The starting design is a 72-residue minibinder directed at a DUF4352 domain-containing protein from Halobacteria.

Target sequence, which may be one domain of the protein: MHRRRVLGSVAGGLGMLLAGCGGSTVSGAVVSNDTPLSIAFEHAIQGTPSGTRLLVDVTAENTGSEPVTPDGEVPKLSCTFLDGAGRTLHRSGVQPVEPIAAGDSVAFQFQLGTQVSDVTRYELVGELVQEQD

Starting binder sequence: QPPNMALAFDLMFDQNKEEMKELFRKLFPGEKFSDEELTEEAQRRMRKMFRKYYREKKGSPEAFREELKRIA

The binder lays its N-terminal loop and first two helices against the target's strands and adjoining loops. In the binder's loop, Ala6 pairs its backbone with target Val97, while Leu7 rests on a largely nonpolar patch that includes target Val94, Pro96, Val106 and Phe108. Helix 1 follows target residues His90 to Gln95, and helix 2 presents basic side chains to target Asp71 and the target's acidic C-terminus.

All structures and binding effects here are computed, not measured. Each mutant is made from, and compared with, the best design so far, called the template.

## Mutant 1: D14E and F50K

The predicted grip of the D14E/F50K mutant on the target loosens greatly. In the template, binder Asp14 hydrogen-bonds to target His90 and Ser92, and binder Phe50 lies against target Val97. The mutant cannot be placed reliably, so its contacts are unknown. Either the longer acid or the charge replacing a nonpolar ring could be responsible, and neither is kept.

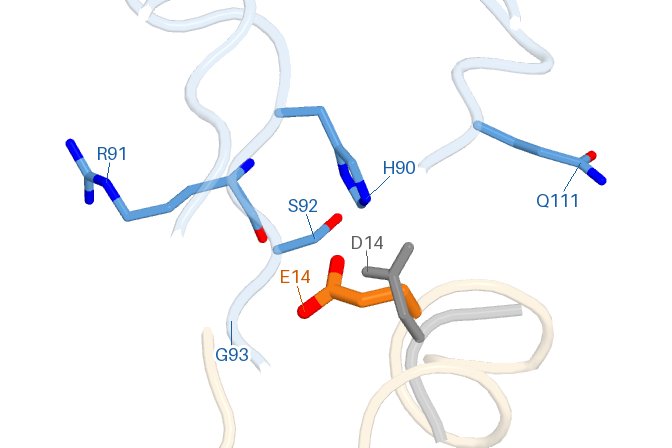
D14E overlaid on the template's pose, with the old side chain gray, the new one orange, and target residues including His90 and Ser92 blue. Each close-up shows one of several predicted models, with close polar atoms joined by dashes; the description keeps to bonds found in a majority of the models.

## Mutant 2: D14Y

What D14Y produces is much weaker predicted binding. A bulky aromatic ring replaces the small carboxylate that bonds to target His90 and Ser92, and no dependable pose emerges. Since this is the only mutation, a reasonable inference is that this polar site suits a short hydrogen-bond acceptor. The template retains Asp14.

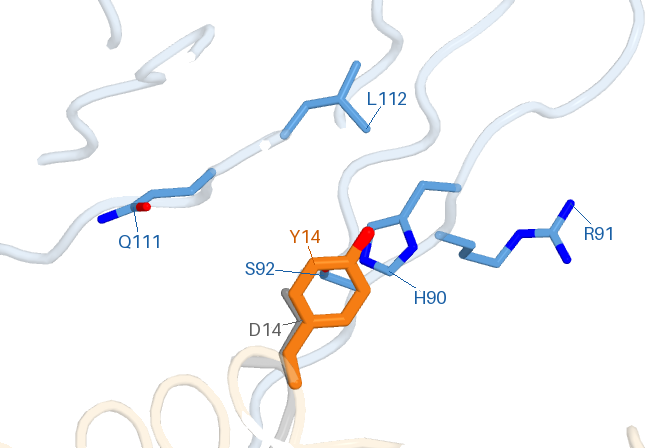
D14Y overlaid on the template's pose, near target His90, Arg91 and Ser92.

## Mutant 3: L7P

L7P, when placed in the template, shifts computed binding favorably. Binder Leu7 covers the patch around target Val94 and Phe108, whereas Pro7 touches target Val97 in a shifted pose. Binder Pro3 now meets target Thr59, Ser105 and Val106, while binder Asn4 leaves Val106 and binder Ala6 loses its backbone bonds to target Val97 and Glu98.

This exchange does not obviously explain the gain, although proline restricts the backbone and may steady the loop in its new position. The L7P mutant becomes the template.

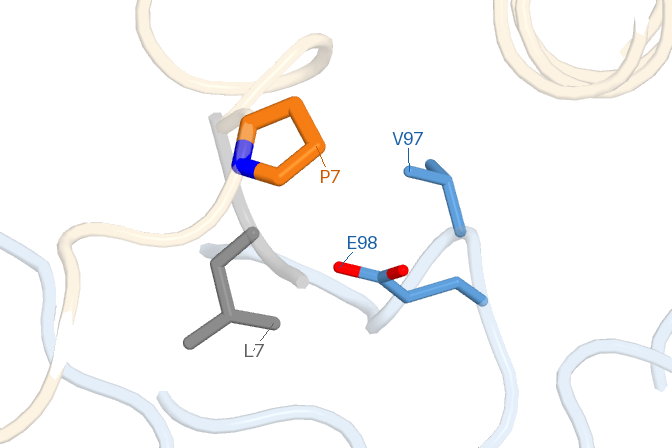
L7P beside target Val97 and Glu98, with the previous binder overlaid on the new pose.

## Mutant 4: R47E

The prediction for R47E is severely impaired binding. Binder Arg47, in helix 2, lies along target Gln95 and forms a salt bridge with target Glu131. Glu47 only grazes Gln95, and the binder sits differently. Reversing the charge probably turns attraction to this acidic region into repulsion, and the mutation is dropped.

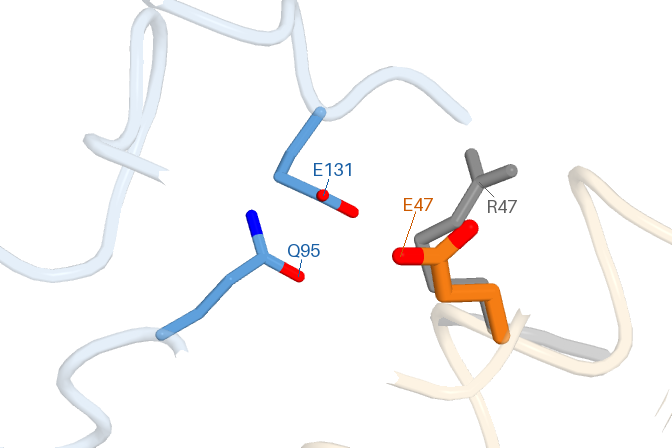
R47E near target Gln95 and Glu131, with the previous binder overlaid on the new pose.

## Mutant 5: A8F and D14E

It would seem that A8F with D14E leaves predicted affinity far lower. Binder Ala8 scarcely reaches target Val94, whereas Phe8 presses against target Ala107 and Phe108. Binder Glu14 keeps the hydrogen bond to target His90 and adds another to Ser92.

The binder's loop, however, gives ground: Pro3 leaves target Thr59 and Val106, and Asn4 loses a backbone pairing with target Ala107. These losses may outweigh the local gains, but neither mutation can be blamed individually. The template stands.

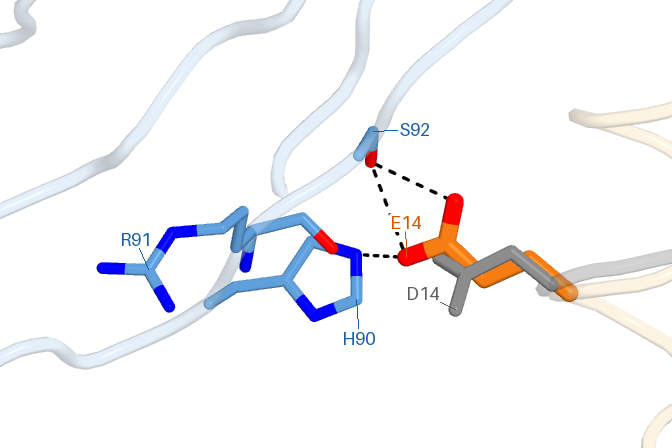
D14E beside target His90, Arg91 and Ser92.

## Mutant 6: L11N

If L11N is applied to the binder, binding is expected to fall sharply. Binder Leu11 nestles against target Val94 and Phe110 in the template, while the mutant has no well-defined placement. Asparagine is close to leucine in size, but its amide is costly to remove from water and probably suits this nonpolar surface poorly. Leu11 stays.

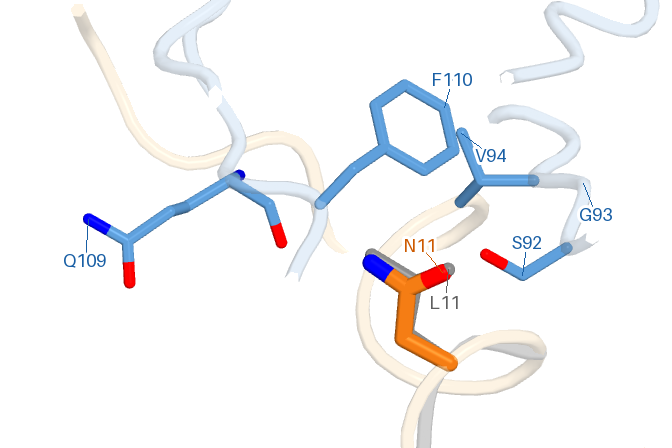
L11N overlaid on the template's pose, near target Gly93, Val94 and Phe110.

## Mutant 7: P7F and F50Y

The modelled grip of the P7F/F50Y mutant tightens. Where binder Pro7 touches only target Val97, Phe7 settles among target Leu77, Val94, Gln95, Pro96, Val106 and Phe108. The pose shifts, and binder Pro3 lets go. Binder Asn4 returns to target Val106, and binder Ala6 meets target Pro96 and pairs again with the backbone of Val97.

Binder Tyr50 rests on target Val97 just as Phe50 does. The contacts therefore suggest that burying the Phe7 ring helps, though the mutations are not tested apart. Both are carried into the new template.

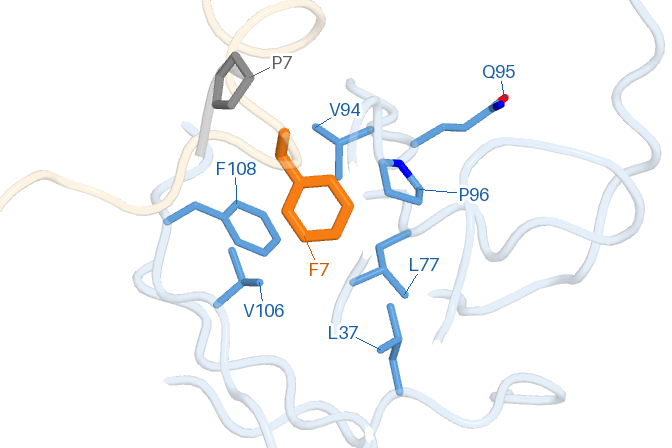
P7F among target Leu77, Val94, Pro96, Val106 and Phe108, with the previous binder overlaid on the new pose.

## Mutant 8: P3S

P3S produces essentially unaltered binding in the prediction. Neither proline nor serine at binder position 3 holds a lasting contact with the target in this pose, which may explain the tolerance. Binder Ala6 slips off target Pro96 at no evident cost. The template keeps Pro3.

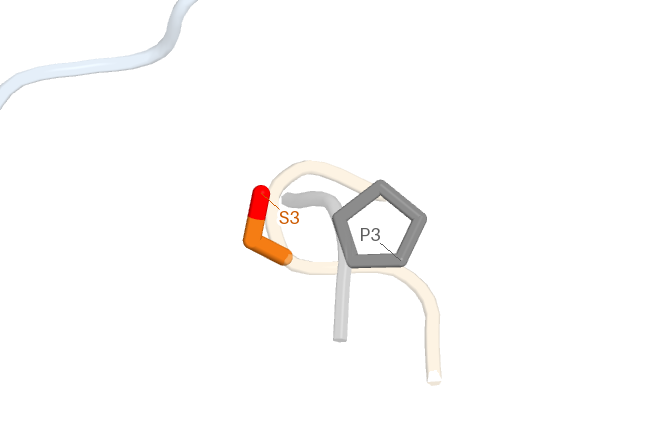
P3S, with no target residue near enough to be drawn.

## Mutant 9: F7M and K52D

F7M and K52D, when placed in the template, shift predicted binding unfavorably. Binder Met7 covers most of the patch occupied by Phe7 but misses target Leu77. Binder Ala6 leaves target Pro96, and binder Lys17 and Gln43 lose their hydrogen bonds to the target backbone at Arg91 and Gly93.

Binder position 52 has no persistent contact as lysine or aspartate. Suspicion thus falls on F7M, although this mutant cannot exclude an effect of the charge reversal. Neither is retained.

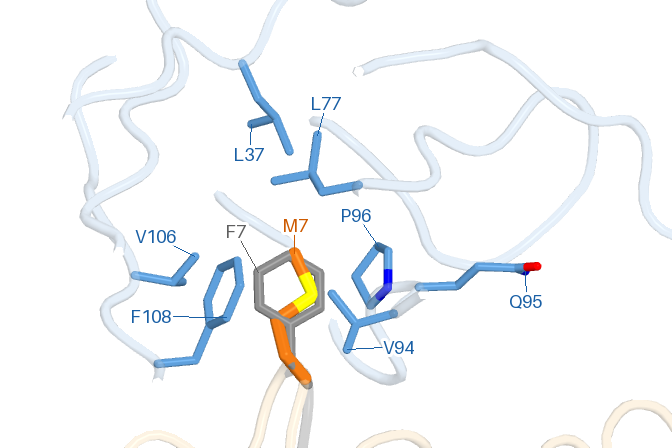
F7M among target Leu77, Val94, Pro96 and Phe108.

## Mutant 10: R47P

For R47P, the calculation returns greatly impaired binding. In the current template, binder Arg47 hydrogen-bonds to target Gln95 and lies across both it and Val97. The mutant finds no convincing pose. Proline lacks arginine's reach and has no backbone amide hydrogen, so it may both remove these contacts and distort helix 2. Arg47 remains.

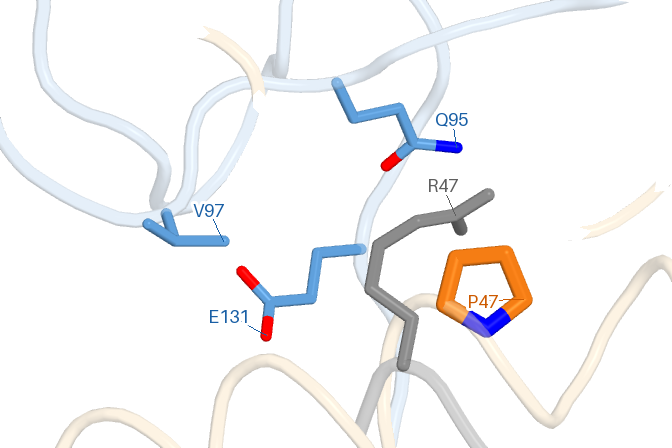
R47P near target Gln95, Val97 and Glu131.

## Mutant 11: F7Y and K48Y

Together, F7Y and K48Y appear to leave computed affinity much lower. Binder Tyr7 keeps the packing partners of Phe7 and adds a hydrogen bond to the backbone of target Pro75. Binder Lys48 bonds to the backbone of target Gln132, whereas Tyr48 bonds to and leans on Asp133. Binder Arg51 gains links to target Glu131 and Gln132, but binder Lys17 releases target Arg91.

These contacts do not account for so large a decline. Burial of a hydroxyl and loss of a positive charge near the target's acidic tail are both possible costs. The template is unchanged.

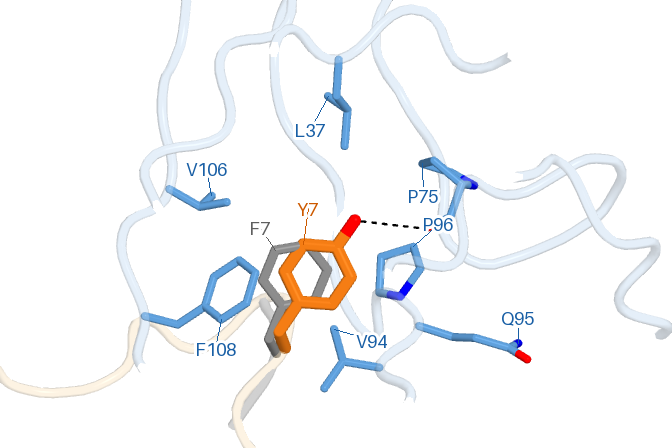
F7Y among target Pro75, Val94, Pro96 and Phe108.

## Mutant 12: A6G and F7M

If A6G and F7M are applied, predicted binding goes down. Binder Gly6 preserves the backbone pairing with target Val97, but lacks alanine's packing against target Pro96 and Ile100 and its bond to Glu98. Met7 again falls short of target Leu77. Binder Lys17 and Gln43 lose their bonds to the target backbone, although binder Leu11 gains target Phe110. Thinner packing along the loop is a plausible cause, with the share of each mutation unresolved. Both are set aside.

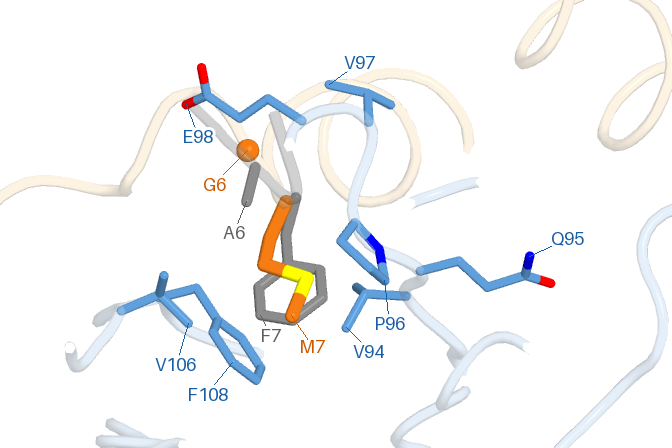
A6G and F7M beside target Val94, Pro96, Val97, Glu98 and Phe108.

## Mutant 13: R51K

The predicted grip of the R51K mutant neither tightens nor loosens appreciably. Like arginine, binder Lys51 bonds to the backbone of target Pro70, forms a salt bridge with Asp71 and touches Val97. It gives up packing against Pro70 but adds a salt bridge to target Glu131, while binder Lys48 picks up target Asp133. Either long, positive side chain seems to serve here. With no clear gain, Arg51 stays.

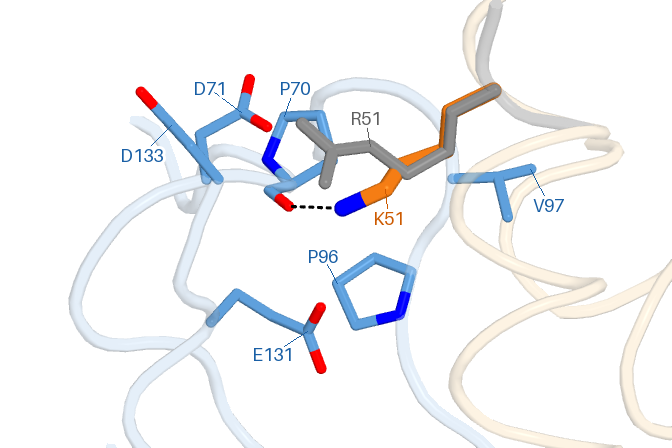
R51K near target Pro70, Asp71, Val97 and Glu131.

## Mutant 14: D14Q and R51W

What D14Q and R51W produce is far weaker modelled binding. Binder Gln14 merely brushes target His90 and Ser92, to which Asp14 hydrogen-bonds. Binder Trp51 still lies against target Pro70 and Val97, but forfeits the backbone bond to Pro70 and the salt bridge to Asp71. The bond from binder Lys17 to target Arg91 also disappears. Polar contacts thus fail on both helices, and either loss could matter. Neither mutation is kept.

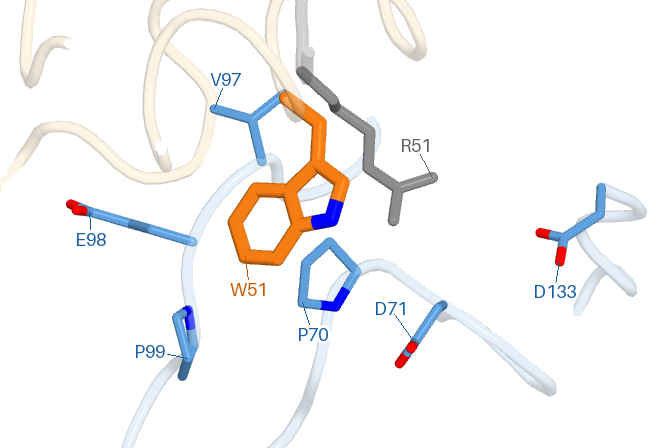
R51W beside target Pro70, Asp71 and Val97.

## Mutant 15: F7W and R51Q

Placed in the template, F7W and R51Q shift computed binding strongly for the worse. Binder Trp7 extends beyond the partners of Phe7 to target Leu37 and Ile100. Meanwhile, binder Ala6, Leu11 and Lys17 lose target Ile100, Phe108 and Arg91, respectively, so the larger ring may be displacing its neighbors.

Binder Gln51 retains arginine's packing but neither its bond to target Pro70 nor its salt bridge to Asp71, which offers another explanation. Both mutations are discarded.

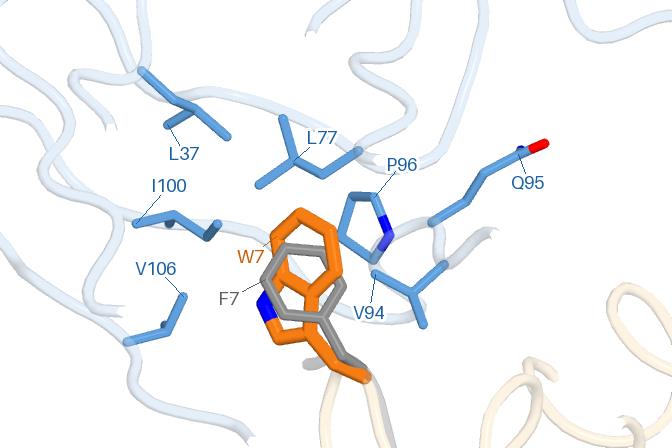
F7W among target Leu37, Leu77, Val94 and Ile100.

## Mutant 16: D10N and L11Y

The computed result for D10N with L11Y is badly impaired binding. In the template, binder Asp10 touches target Val94 and bonds to the backbone of Gln95, while binder Leu11 sits against target Val94 and Phe108. The mutant's placement is too uncertain to read. Neutralizing the acid may weaken its hydrogen bond, or tyrosine may be too large for leucine's space. The template keeps both original residues.

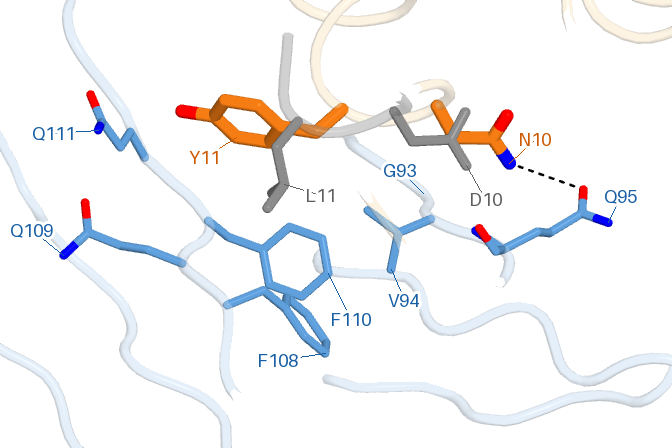
D10N and L11Y near target Val94, Gln95, Phe108 and Phe110.

## Mutant 17: F7Y and R47F

It would seem that F7Y with R47F leaves predicted affinity far lower. No trustworthy pose is available to compare with the template. Phenylalanine at binder position 47 cannot reproduce arginine's side-chain hydrogen bond to target Gln95, and Tyr7 would bring a hydroxyl into the largely nonpolar site of Phe7. Both Tyr7 mutants fare poorly, but each also removes a positive charge from helix 2, so the cause remains open. Neither mutation is adopted.

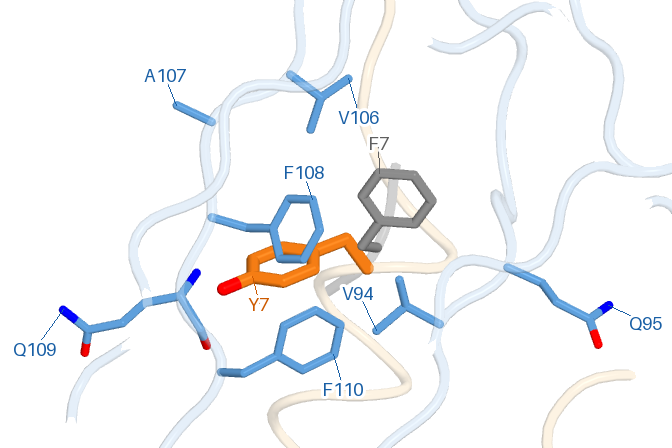
F7Y overlaid on the template's pose, near target Val94, Val106 and Phe108.

## Mutant 18: N4Y

If N4Y is applied, binding is expected to stay roughly flat. Binder Tyr4 touches target Val106, as Asn4 does, and also rests against and hydrogen-bonds to target Asp104. The added contact brings no evident benefit, perhaps because it merely replaces interactions with water. The template keeps Asn4.

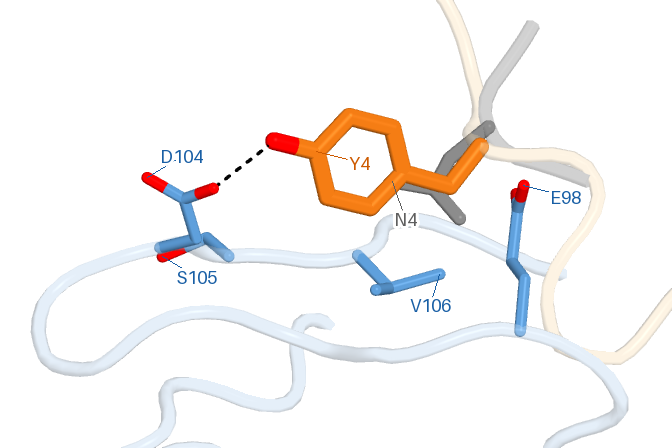
N4Y beside target Asp104, Ser105 and Val106.

## Mutant 19: F7M

The predicted grip of the F7M mutant loosens. Binder Met7 retains the partners of Phe7 except target Leu77, and binder Ala6 loses target Pro96. F7M alone is therefore enough to cause a decline like those of mutants 9 and 12. In this pose, flexible methionine probably fills the site less well than a rigid phenyl ring. Phe7 is retained.

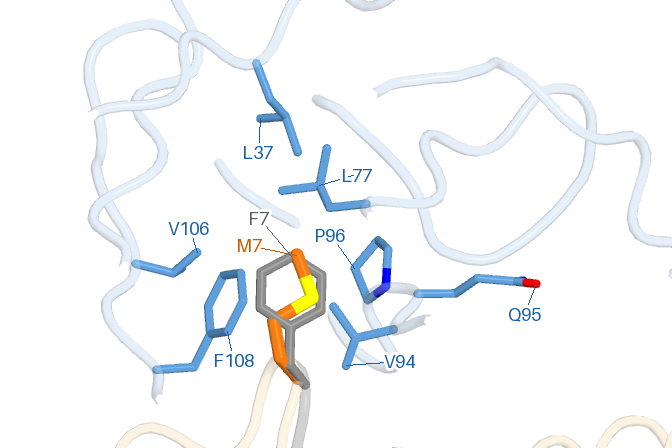
F7M among target Leu77, Val94, Pro96, Val106 and Phe108.

## The final design and what the target favors

The best design overall is mutant 7, whose predicted binding is far better than that of the starting design and whose interface is modelled with confidence. It differs from the start by L7F, reached by way of proline, and F50Y.

Final binder sequence: QPPNMAFAFDLMFDQNKEEMKELFRKLFPGEKFSDEELTEEAQRRMRKMYRKYYREKKGSPEAFREELKRIA

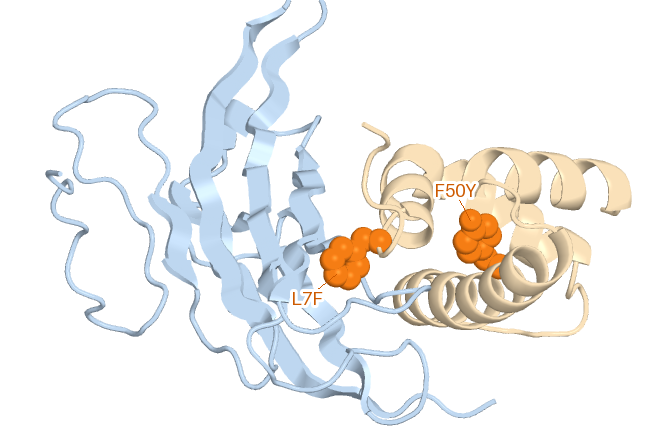
The whole final complex, with the target pale blue, the binder pale orange, and the side chains changed by L7F and F50Y as orange spheres.

The predictions favor a nonpolar center flanked by polar contacts. Binder Phe7 fills the site lined by target Leu77, Val94, Pro96, Val106 and Phe108, with binder Leu11 alongside and the backbone of binder Ala6 paired with target Val97. Methionine is poorer at position 7, and tyrosine and tryptophan appear only in unfavorable double mutants. Proline outdoes leucine there in a shifted pose, so coverage of this site is not the whole explanation.

On the binder's helix 1, the favored residues are a short acid at position 14, facing target His90 and Ser92, and, on less direct evidence, aspartate at position 10. On helix 2, they are arginine at 47 and either arginine or lysine at 51, facing the target's acidic loops. Binder Lys48 and an aromatic ring at 50 belong to the best design, though neither is tested alone. Binder positions 3 and 4 tolerate the substitutions tried.

The clearest changes for a binder to avoid are a polar amide at 11, a bulky ring at 14, and an acid or proline at 47. Added contacts deserve caution too, since several mutants gain them while predicted binding stays level or falls.